Student: The target is a HicB family antitoxin from a type II toxin-antitoxin system of Blautia obeum: MNYCIVMKYSAKENCYIVTVPDLPGCMADGNTPNEAYENIKIVMEEYIETAHMEGRKIPEPSFGNEL

The starting binder is a nanobody: QVQLQESGGGLVQAGGSLRLSCAASGRTDSISSLGWFRQAPGKEREFVATVYIKTDEEVYADFVKGRFTLSRDNAKNMVYLQMNSLKPEDTAVYYCGAIVREREDDGIVFRFYWGQGTQVTVSS

Predicted complex (target, then binder):
Amino acid sequence: MNYCIVMKYSAKENCYIVTVPDLPGCMADGNTPNEAYENIKIVMEEYIETAHMEGRKIPEPSFGNEL
Amino acid sequence: QVQLQESGGGLVQAGGSLRLSCAASGRTDSISSLGWFRQAPGKEREFVATVYIKTDEEVYADFVKGRFTLSRDNAKNMVYLQMNSLKPEDTAVYYCGAIVREREDDGIVFRFYWGQGTQVTVSS
Repeated sequence: MNYCIVMKYSAKENCYIVTVPDLPGCMADGNTPNEAYENIKIVMEEYIETAHMEGRKIPEPSFGNEL
Repeated sequence: QVQLQESGGGLVQAGGSLRLSCAASGRTDSISSLGWFRQAPGKEREFVATVYIKTDEEVYADFVKGRFTLSRDNAKNMVYLQMNSLKPEDTAVYYCGAIVREREDDGIVFRFYWGQGTQVTVSS
């Protein structure tokens, strides 16, 4: 399953922030783009695993499909 | 180790408001995000709103956008959910949830922690 990620730079915190629009609340940061990307992968894995263990449905990837 | 305690639930008429509170304790400096989920009887637990602690970035579920607002008291490790224009379909147990960054021998992991929940009941 491939989810779109959105990465942005926060000048206020001097870091890169990644969100996953189709997985609300799934977020991570890093001091470099690569670090932020590696962290969001770890958070996504736990997010999905926790949802399965709790019996929650996870939205299908849909963000950006109309582009 | 993080502990979460919700409060502020109750019975309210449709169109009314409630303010939920979540107190975090323990290793709160490791919390990466803090927010709210809810579960109605016979339904799956669903996301409501969260805030990323480092940057104050807030995310809301589509169904609550415009009606619910997060706020924080950083000195007290509190997060609040102001719920306005409540509808009967908002009736659920509301859970405070946290994503906590933890360092282990093999690297960094992230874990979810939950409170016990607080009941919100919206009557017509």

Where do they meet?

Tutor: All structures and outcomes here come from prediction rather than measurement, so real binding may differ. Numbering runs sequentially along each chain, without an antibody scheme.

The binder's CDR2 loop lies over the target's strands, with binder Y52 against target M27, A28 and D29. In CDR3, F110 and F112 rest on a helical surface formed by target I42, V43, Y47 and T50. The framework joins in: F47 touches target P24 and G25, W114 hydrogen-bonds to target E54, and F37, E44 and R45 meet target R56. This design is our first baseline.

Student: Does T55S/F112Y impair binding to the target?

Tutor: Yes, predicted binding is impaired. In the baseline, binder T55 touches target E13 and I17, and binder F112 lies against target Y47 and T50. The mutations remove a methyl group and add a hydroxyl, respectively, but the design has no reliable placement to show which matters.

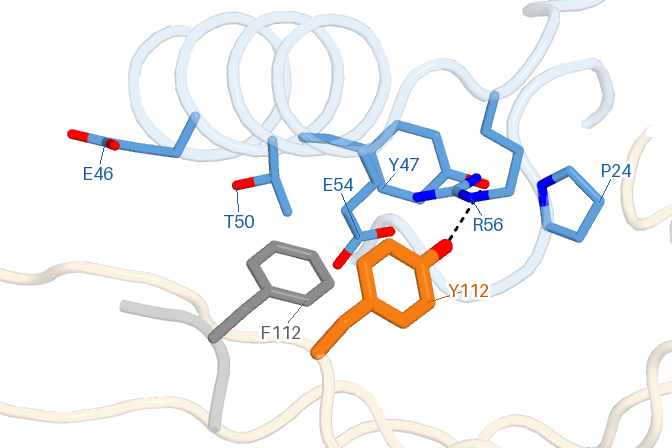
Binder F112Y, with the old side chain gray and the new one orange, beside target Y47, T50 and E54 in blue. Here and below, any dashes link polar atoms that lie close in one sampled model; the text counts only contacts that most of the models share.

Student: Would S33G/F112V hurt how the binder sticks?

Tutor: Yes, it's predicted to hurt. Binder S33, in CDR1, only grazes target G25, whereas F112 covers target Y47 and T50. Valine may be too short to replace that ring, and glycine may loosen CDR1, though the new contacts are uncertain.

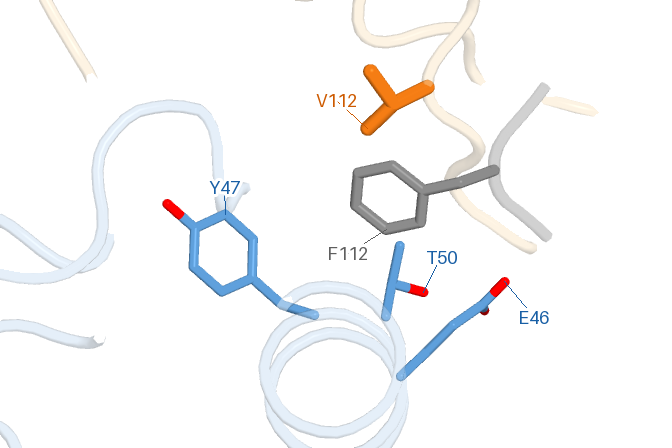
Binder F112V beside target E46, Y47 and T50.

Student: What does E57K/V59Y/F110M do to affinity?

Tutor: It reduces predicted affinity. Binder E57 has a salt bridge to target K8, which lysine cannot keep. Binder V59 skims target G25 and M27, and F110 rests on target I42 and V43. No dependable pose emerges, so charge reversal, added bulk and loss of the ring all remain possible causes.

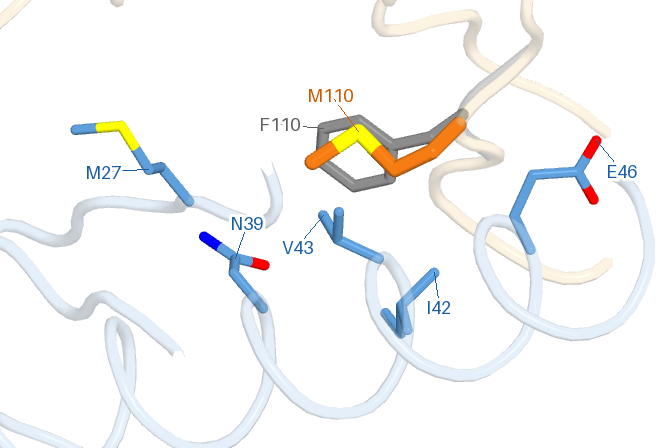
Binder F110M, laid onto the baseline pose, near target N39, I42 and V43.

Student: Does S32Y/Y52F/T55S reduce binding?

Tutor: No, it increases predicted binding, and this design becomes the baseline. Binder S32 has no steady contact, but Y32 reaches target A28 and D29, hydrogen-bonding to the latter's backbone and side chain. Binder F52 gives up those same bonds, keeps its packing and adds target I17. Binder S55 trades packing on target E13 and I17 for a hydrogen bond to target D29.

The pose shifts, and binder K54 loses its salt bridge to target D29. The mutations may work together, with Y32 and S55 satisfying the aspartate while F52 covers the greasy surface beside it.

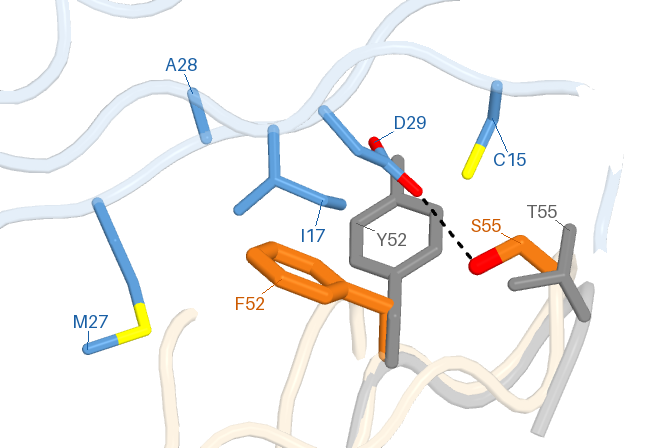
Binder Y52F and T55S near target I17, M27 and D29, with the old binder laid onto the new pose.

Student: Which direction does binding move with R101Q/F112Y?

Tutor: Downward, in the prediction. Binder position 101, in CDR3, has no consistent contact as either residue. Binder F112 now sits against target V43, E46 and Y47, and tyrosine exchanges V43 for target T50. Leaving that hydrophobic valine less covered could be the cost, although R101Q might act through the loop's shape.

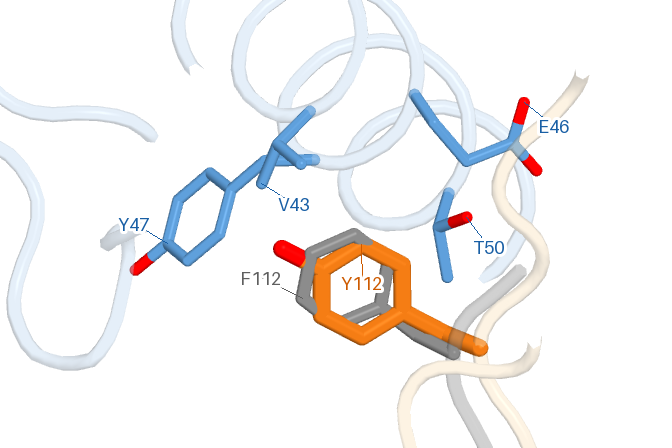
Binder F112Y among target V43, E46, Y47 and T50.

Student: Does E57I/F112Y impair binding?

Tutor: Yes, the model expects weaker binding. In this baseline, binder E57 hydrogen-bonds to target S10 but lies near the like charge of target E13. Isoleucine removes both the bond and the charge, and lies against target E13, C15 and I17. Binder Y112 again lets go of target V43, a recurring suspect, though the two mutations aren't separated.

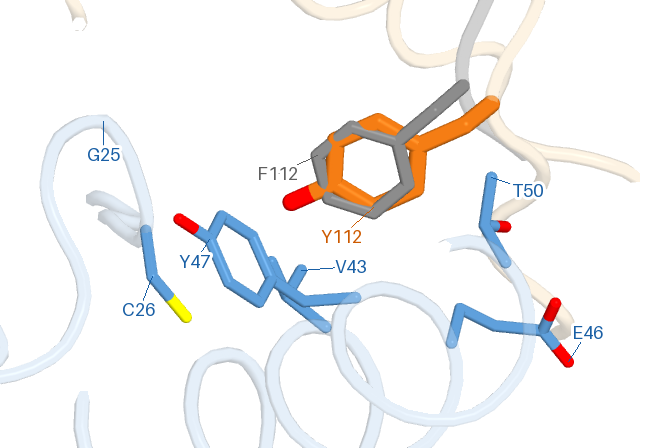
Binder F112Y with target V43, E46 and Y47 nearby.

Student: Would F52Q/F110L hurt the binder's hold?

Tutor: Yes, it's expected to hurt. Binder F52 spans target I17, M27, A28 and D29, while F110 meets target N39, I42 and V43. The model cannot settle on a placement, plausibly because both the strands and the helix lose an aromatic partner.

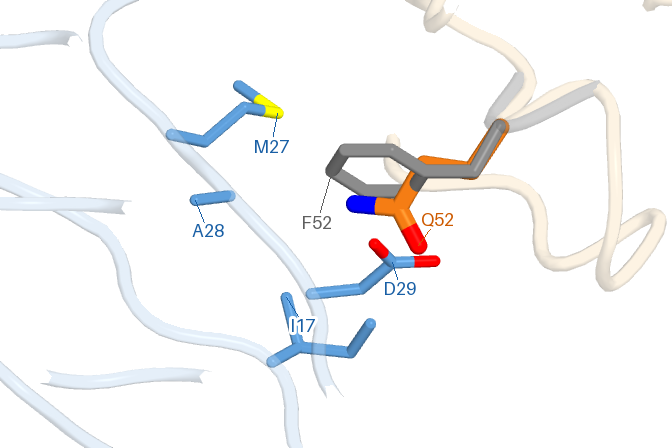
Binder F52Q, laid onto the baseline pose, near target I17, M27, A28 and D29.

Student: What happens to affinity with V109I/F110Q?

Tutor: Predicted affinity falls sharply. Binder V109 only brushes target I42 and E46, so I suspect F110Q more: it offers a polar amide to the hydrophobic I42 and V43 of the target. With no trustworthy pose, that remains an inference.

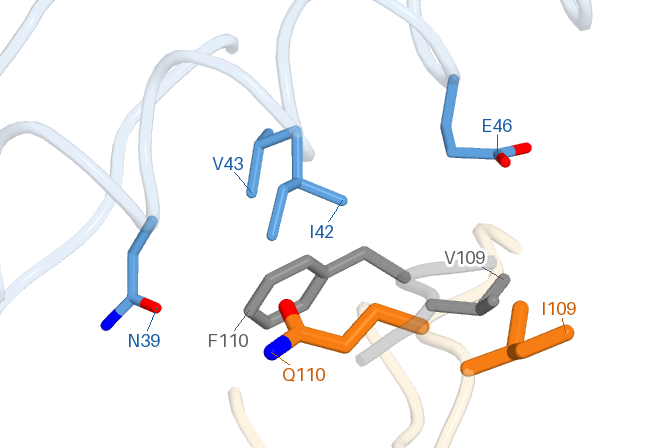
Binder V109I/F110Q, laid onto the baseline pose, beside target I42, V43 and E46.

Student: Does I99L/F112Y reduce binding?

Tutor: No, computed binding increases, making this the new baseline. In CDR3, I99 only skims target G25, M27 and V43, whereas L99 packs against V43. Binder Y112 leaves that valine and lies on target E46, Y47 and T50, and binder R45 gains a salt bridge to target E54. Leucine seems to cover what tyrosine vacates, which could explain why F112Y fares better in this company.

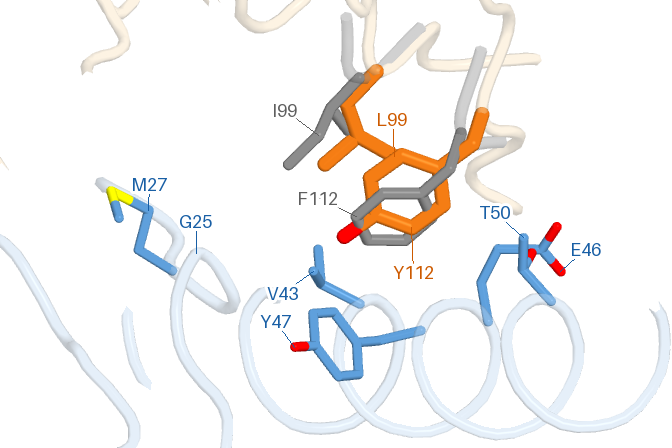
Binder I99L/F112Y near target M27, V43, E46, Y47 and T50.

Student: Which way does binding move with S55L/Y112M?

Tutor: Steeply downward, by prediction. Binder S55 touches target C15 and hydrogen-bonds to target D29; leucine is bulkier and cannot form that side-chain bond. Methionine removes the binder's ring from target E46, Y47 and T50. Either could matter, and the new arrangement is unresolved.

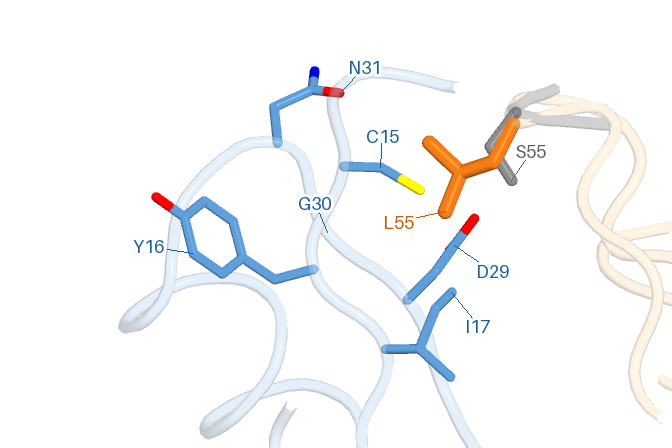
Binder S55L, laid onto the baseline pose, near target C15, I17 and D29.

Student: Does D56Y/L99Q/F110V impair binding?

Tutor: Yes, modelled binding is badly impaired. D56Y removes a negative charge near target E13, leaving only a glancing contact. Binder Q99 hydrogen-bonds to the backbone of target M27 instead of packing on target V43. The smaller V110 still reaches target I42 and V43, but binder Y112 loses target E46 and T50. Thinner packing along the helix probably outweighs the new bond.

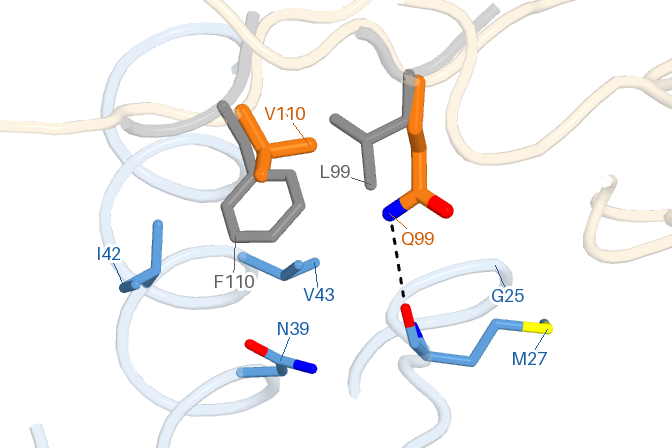
Binder L99Q and F110V near target M27, I42 and V43.

Student: Would F52V/V109S hurt how it sticks?

Tutor: Yes, it's predicted to hurt a lot. Binder V52 keeps target M27 and D29 but misses I17 and A28, while binder position 109 grazes target I42 either way. Binder F37, F47 and S55 also lose target G25, M27 and C15, respectively. Binder E57 regains its salt bridge to target K8, apparently too little to offset the lost packing.

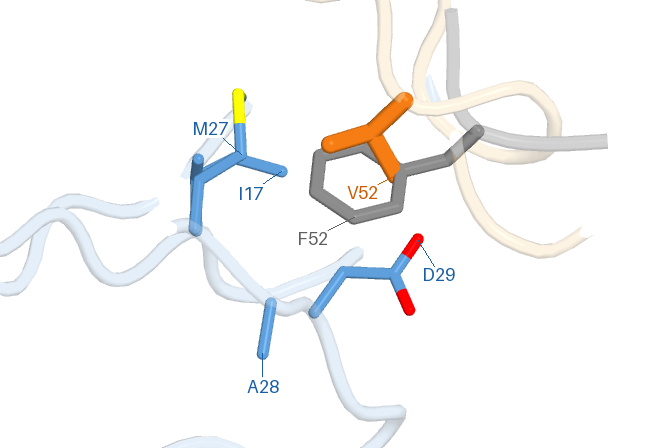
Binder F52V beside target I17, M27, A28 and D29.

Student: What does Y32A/F110L do to affinity?

Tutor: It greatly reduces expected affinity. Alanine cannot reproduce binder Y32's hydrogen bonds to target D29, and leucine offers target I42 and V43 less surface than F110 does. The design has no convincing placement, perhaps because two anchors weaken together.

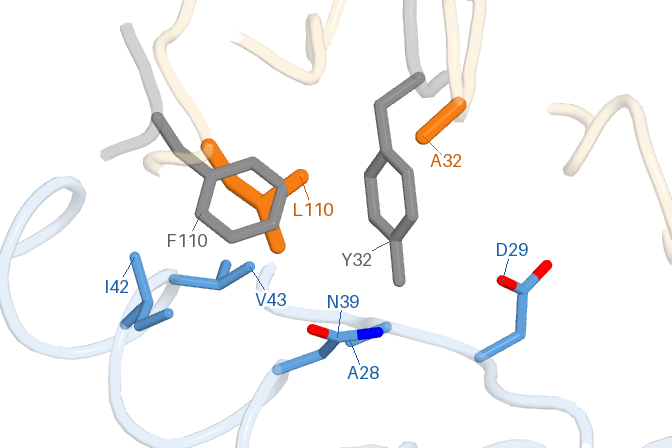
Binder Y32A/F110L near target A28, D29, I42 and V43.

Student: Does Y32W/D56H reduce binding?

Tutor: Yes, predicted binding drops a long way. Histidine removes binder D56's negative charge near target E13, which sounds helpful. But tryptophan is larger than binder Y32 and lacks its hydroxyl, so it may fit poorly at target A28 and D29. The pose is too uncertain to confirm this.

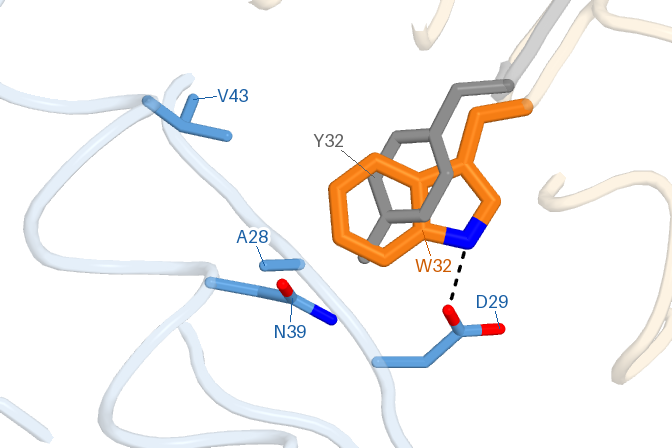
Binder Y32W beside target A28, D29, N39 and V43.

Student: Which direction does binding take with Y32W/D56I/Y112N?

Tutor: Far downward, according to the model, and no clear pose emerges. A different neutral residue near target E13 doesn't rescue a design carrying binder W32. Tyrosine's bonds to target D29 are again at stake, and the small, polar N112 probably cannot cover target E46, Y47 and T50 as a ring does.

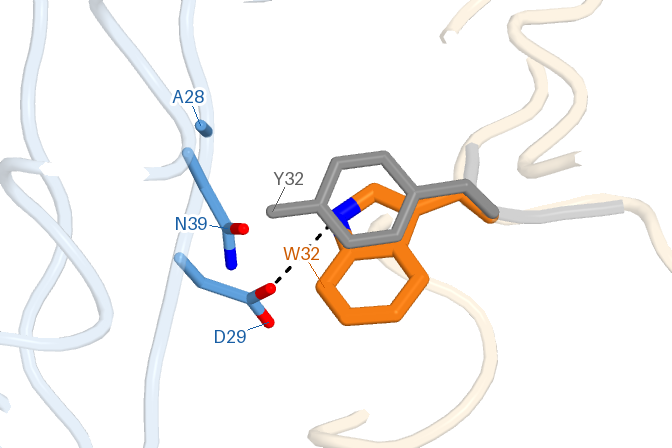
Binder Y32W near target A28, D29 and N39.

Student: Does F110I/R111K impair binding?

Tutor: Yes, severely, in the prediction. Binder R111 hardly reaches target E46, and lysine preserves its charge, so suspicion falls on F110I. The new contacts can't be read reliably, but a branched side chain may be a poor substitute for a flat ring over target I42 and V43.

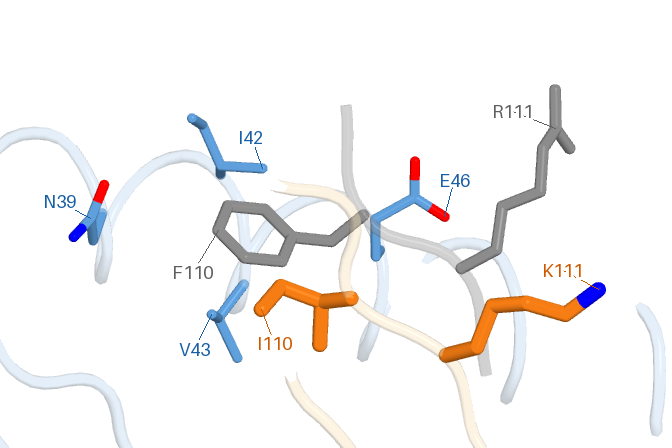
Binder F110I/R111K beside target I42, V43 and E46.

Student: Would E57I/V100T hurt the binder's grip?

Tutor: No, it's predicted to help greatly, and this design becomes the baseline. Binder I57 gives up glutamate's hydrogen bond to target S10, removes the like charge near target E13, and packs against target E13, C15 and I17. Binder S55 loses its touch on target C15. Binder position 100 has no steady contact before or after.

Less repulsion and more hydrophobic packing are tempting explanations, but I57 makes the same contacts in the unfavorable E57I/F112Y design. This one differs from it by L99 and T100, so covering target V43 or reshaping CDR3 may matter too.

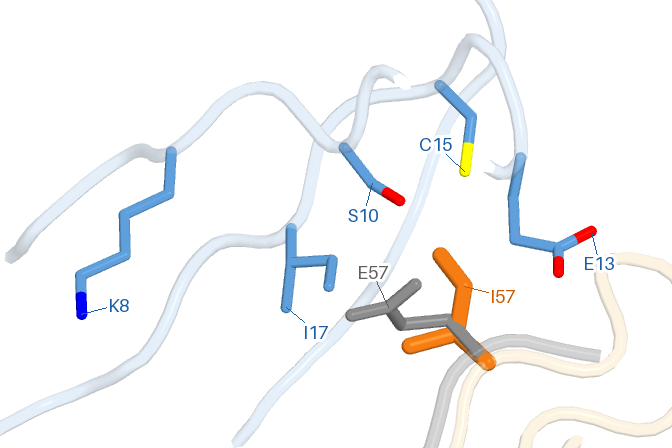
Binder E57I among target S10, E13, C15 and I17.

Student: What does Y32F/S55T/F110L do to affinity?

Tutor: It cuts computed affinity sharply. Binder F32 lacks a hydroxyl to bond with target D29, T55 adds a methyl beside that same aspartate, and L110 removes the ring facing target N39, I42 and V43. Each mutation looks conservative, but all alter contact residues, and without a secure pose the blame can't be divided.

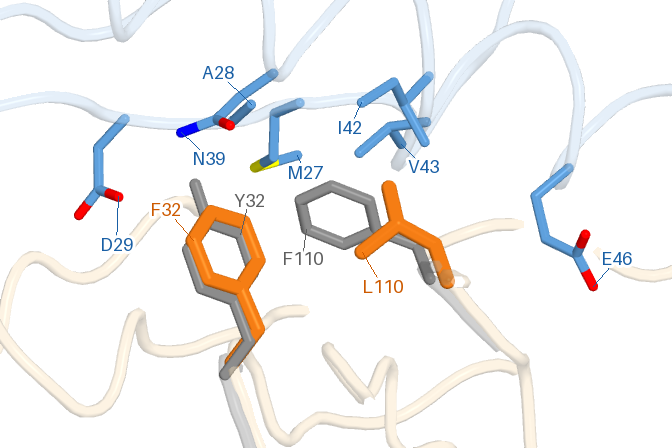
Binder Y32F and F110L near target A28, D29, N39, I42 and V43.

Student: Does S33T/F52N reduce binding?

Tutor: Yes, it reduces predicted binding. Binder T33 gains a contact with target M27. Binder N52 keeps that methionine and hydrogen-bonds to target D29, but loses target I17 and A28, while binder F37 and F47 come off target G25 and M27. The new contacts seem not to repay the ring's broad coverage.

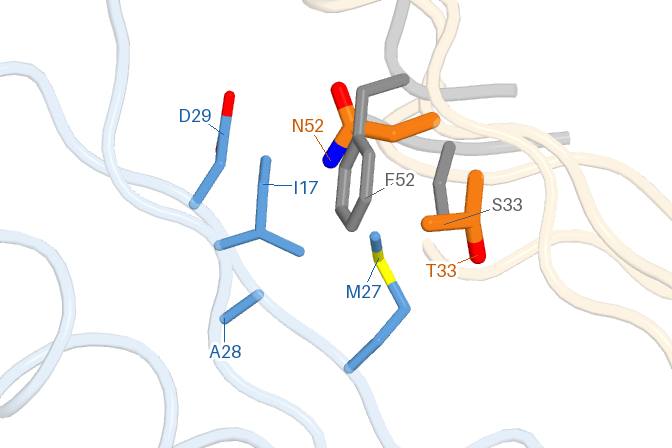
Binder S33T/F52N beside target I17, M27, A28 and D29.

Student: Which design comes out best overall?

Tutor: The one carrying S32Y/Y52F/T55S/E57I/I99L/V100T/F112Y, which has a confidently modelled interface and is predicted to bind far better than the start. Its sequence is: QVQLQESGGGLVQAGGSLRLSCAASGRTDSIYSLGWFRQAPGKEREFVATVFIKSDIEVYADFVKGRFTLSRDNAKNMVYLQMNSLKPEDTAVYYCGALTREREDDGIVFRYYWGQGTQVTVSS

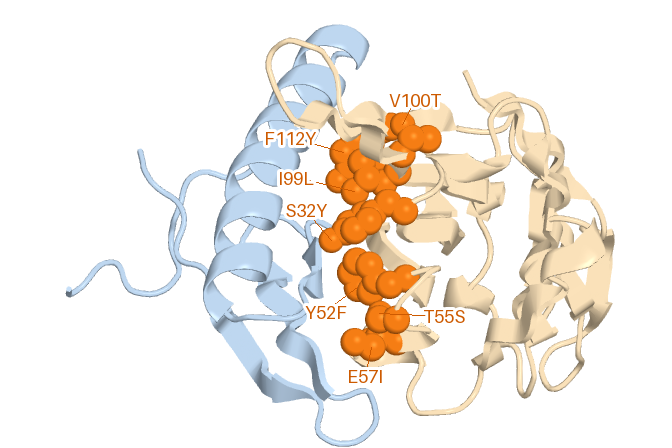
The whole final complex, with the target pale blue, the binder pale orange and side chains that differ from the start as orange spheres.

Student: So what does this target want from a binder?

Tutor: On the strands, the predictions favor hydroxyls at binder Y32 and S55 to bond with target D29, a ring at binder F52 over target I17 and M27, and hydrophobic binder I57 beside target E13 and C15. On the helix, they favor binder F110 over target I42 and V43, and binder Y112 along target E46, Y47 and T50, accompanied by binder L99 on target V43. Framework F37, F47 and W114 add contacts with target P24, G25, M27 and E54.

They disfavor designs that shrink the rings at binder 52, 110 or 112, replace Y32 even with another aromatic, enlarge S55 or make position 99 polar. These preferences come from combined mutations, so they are best kept together: I57 and Y112, in particular, appear in improved designs only alongside L99.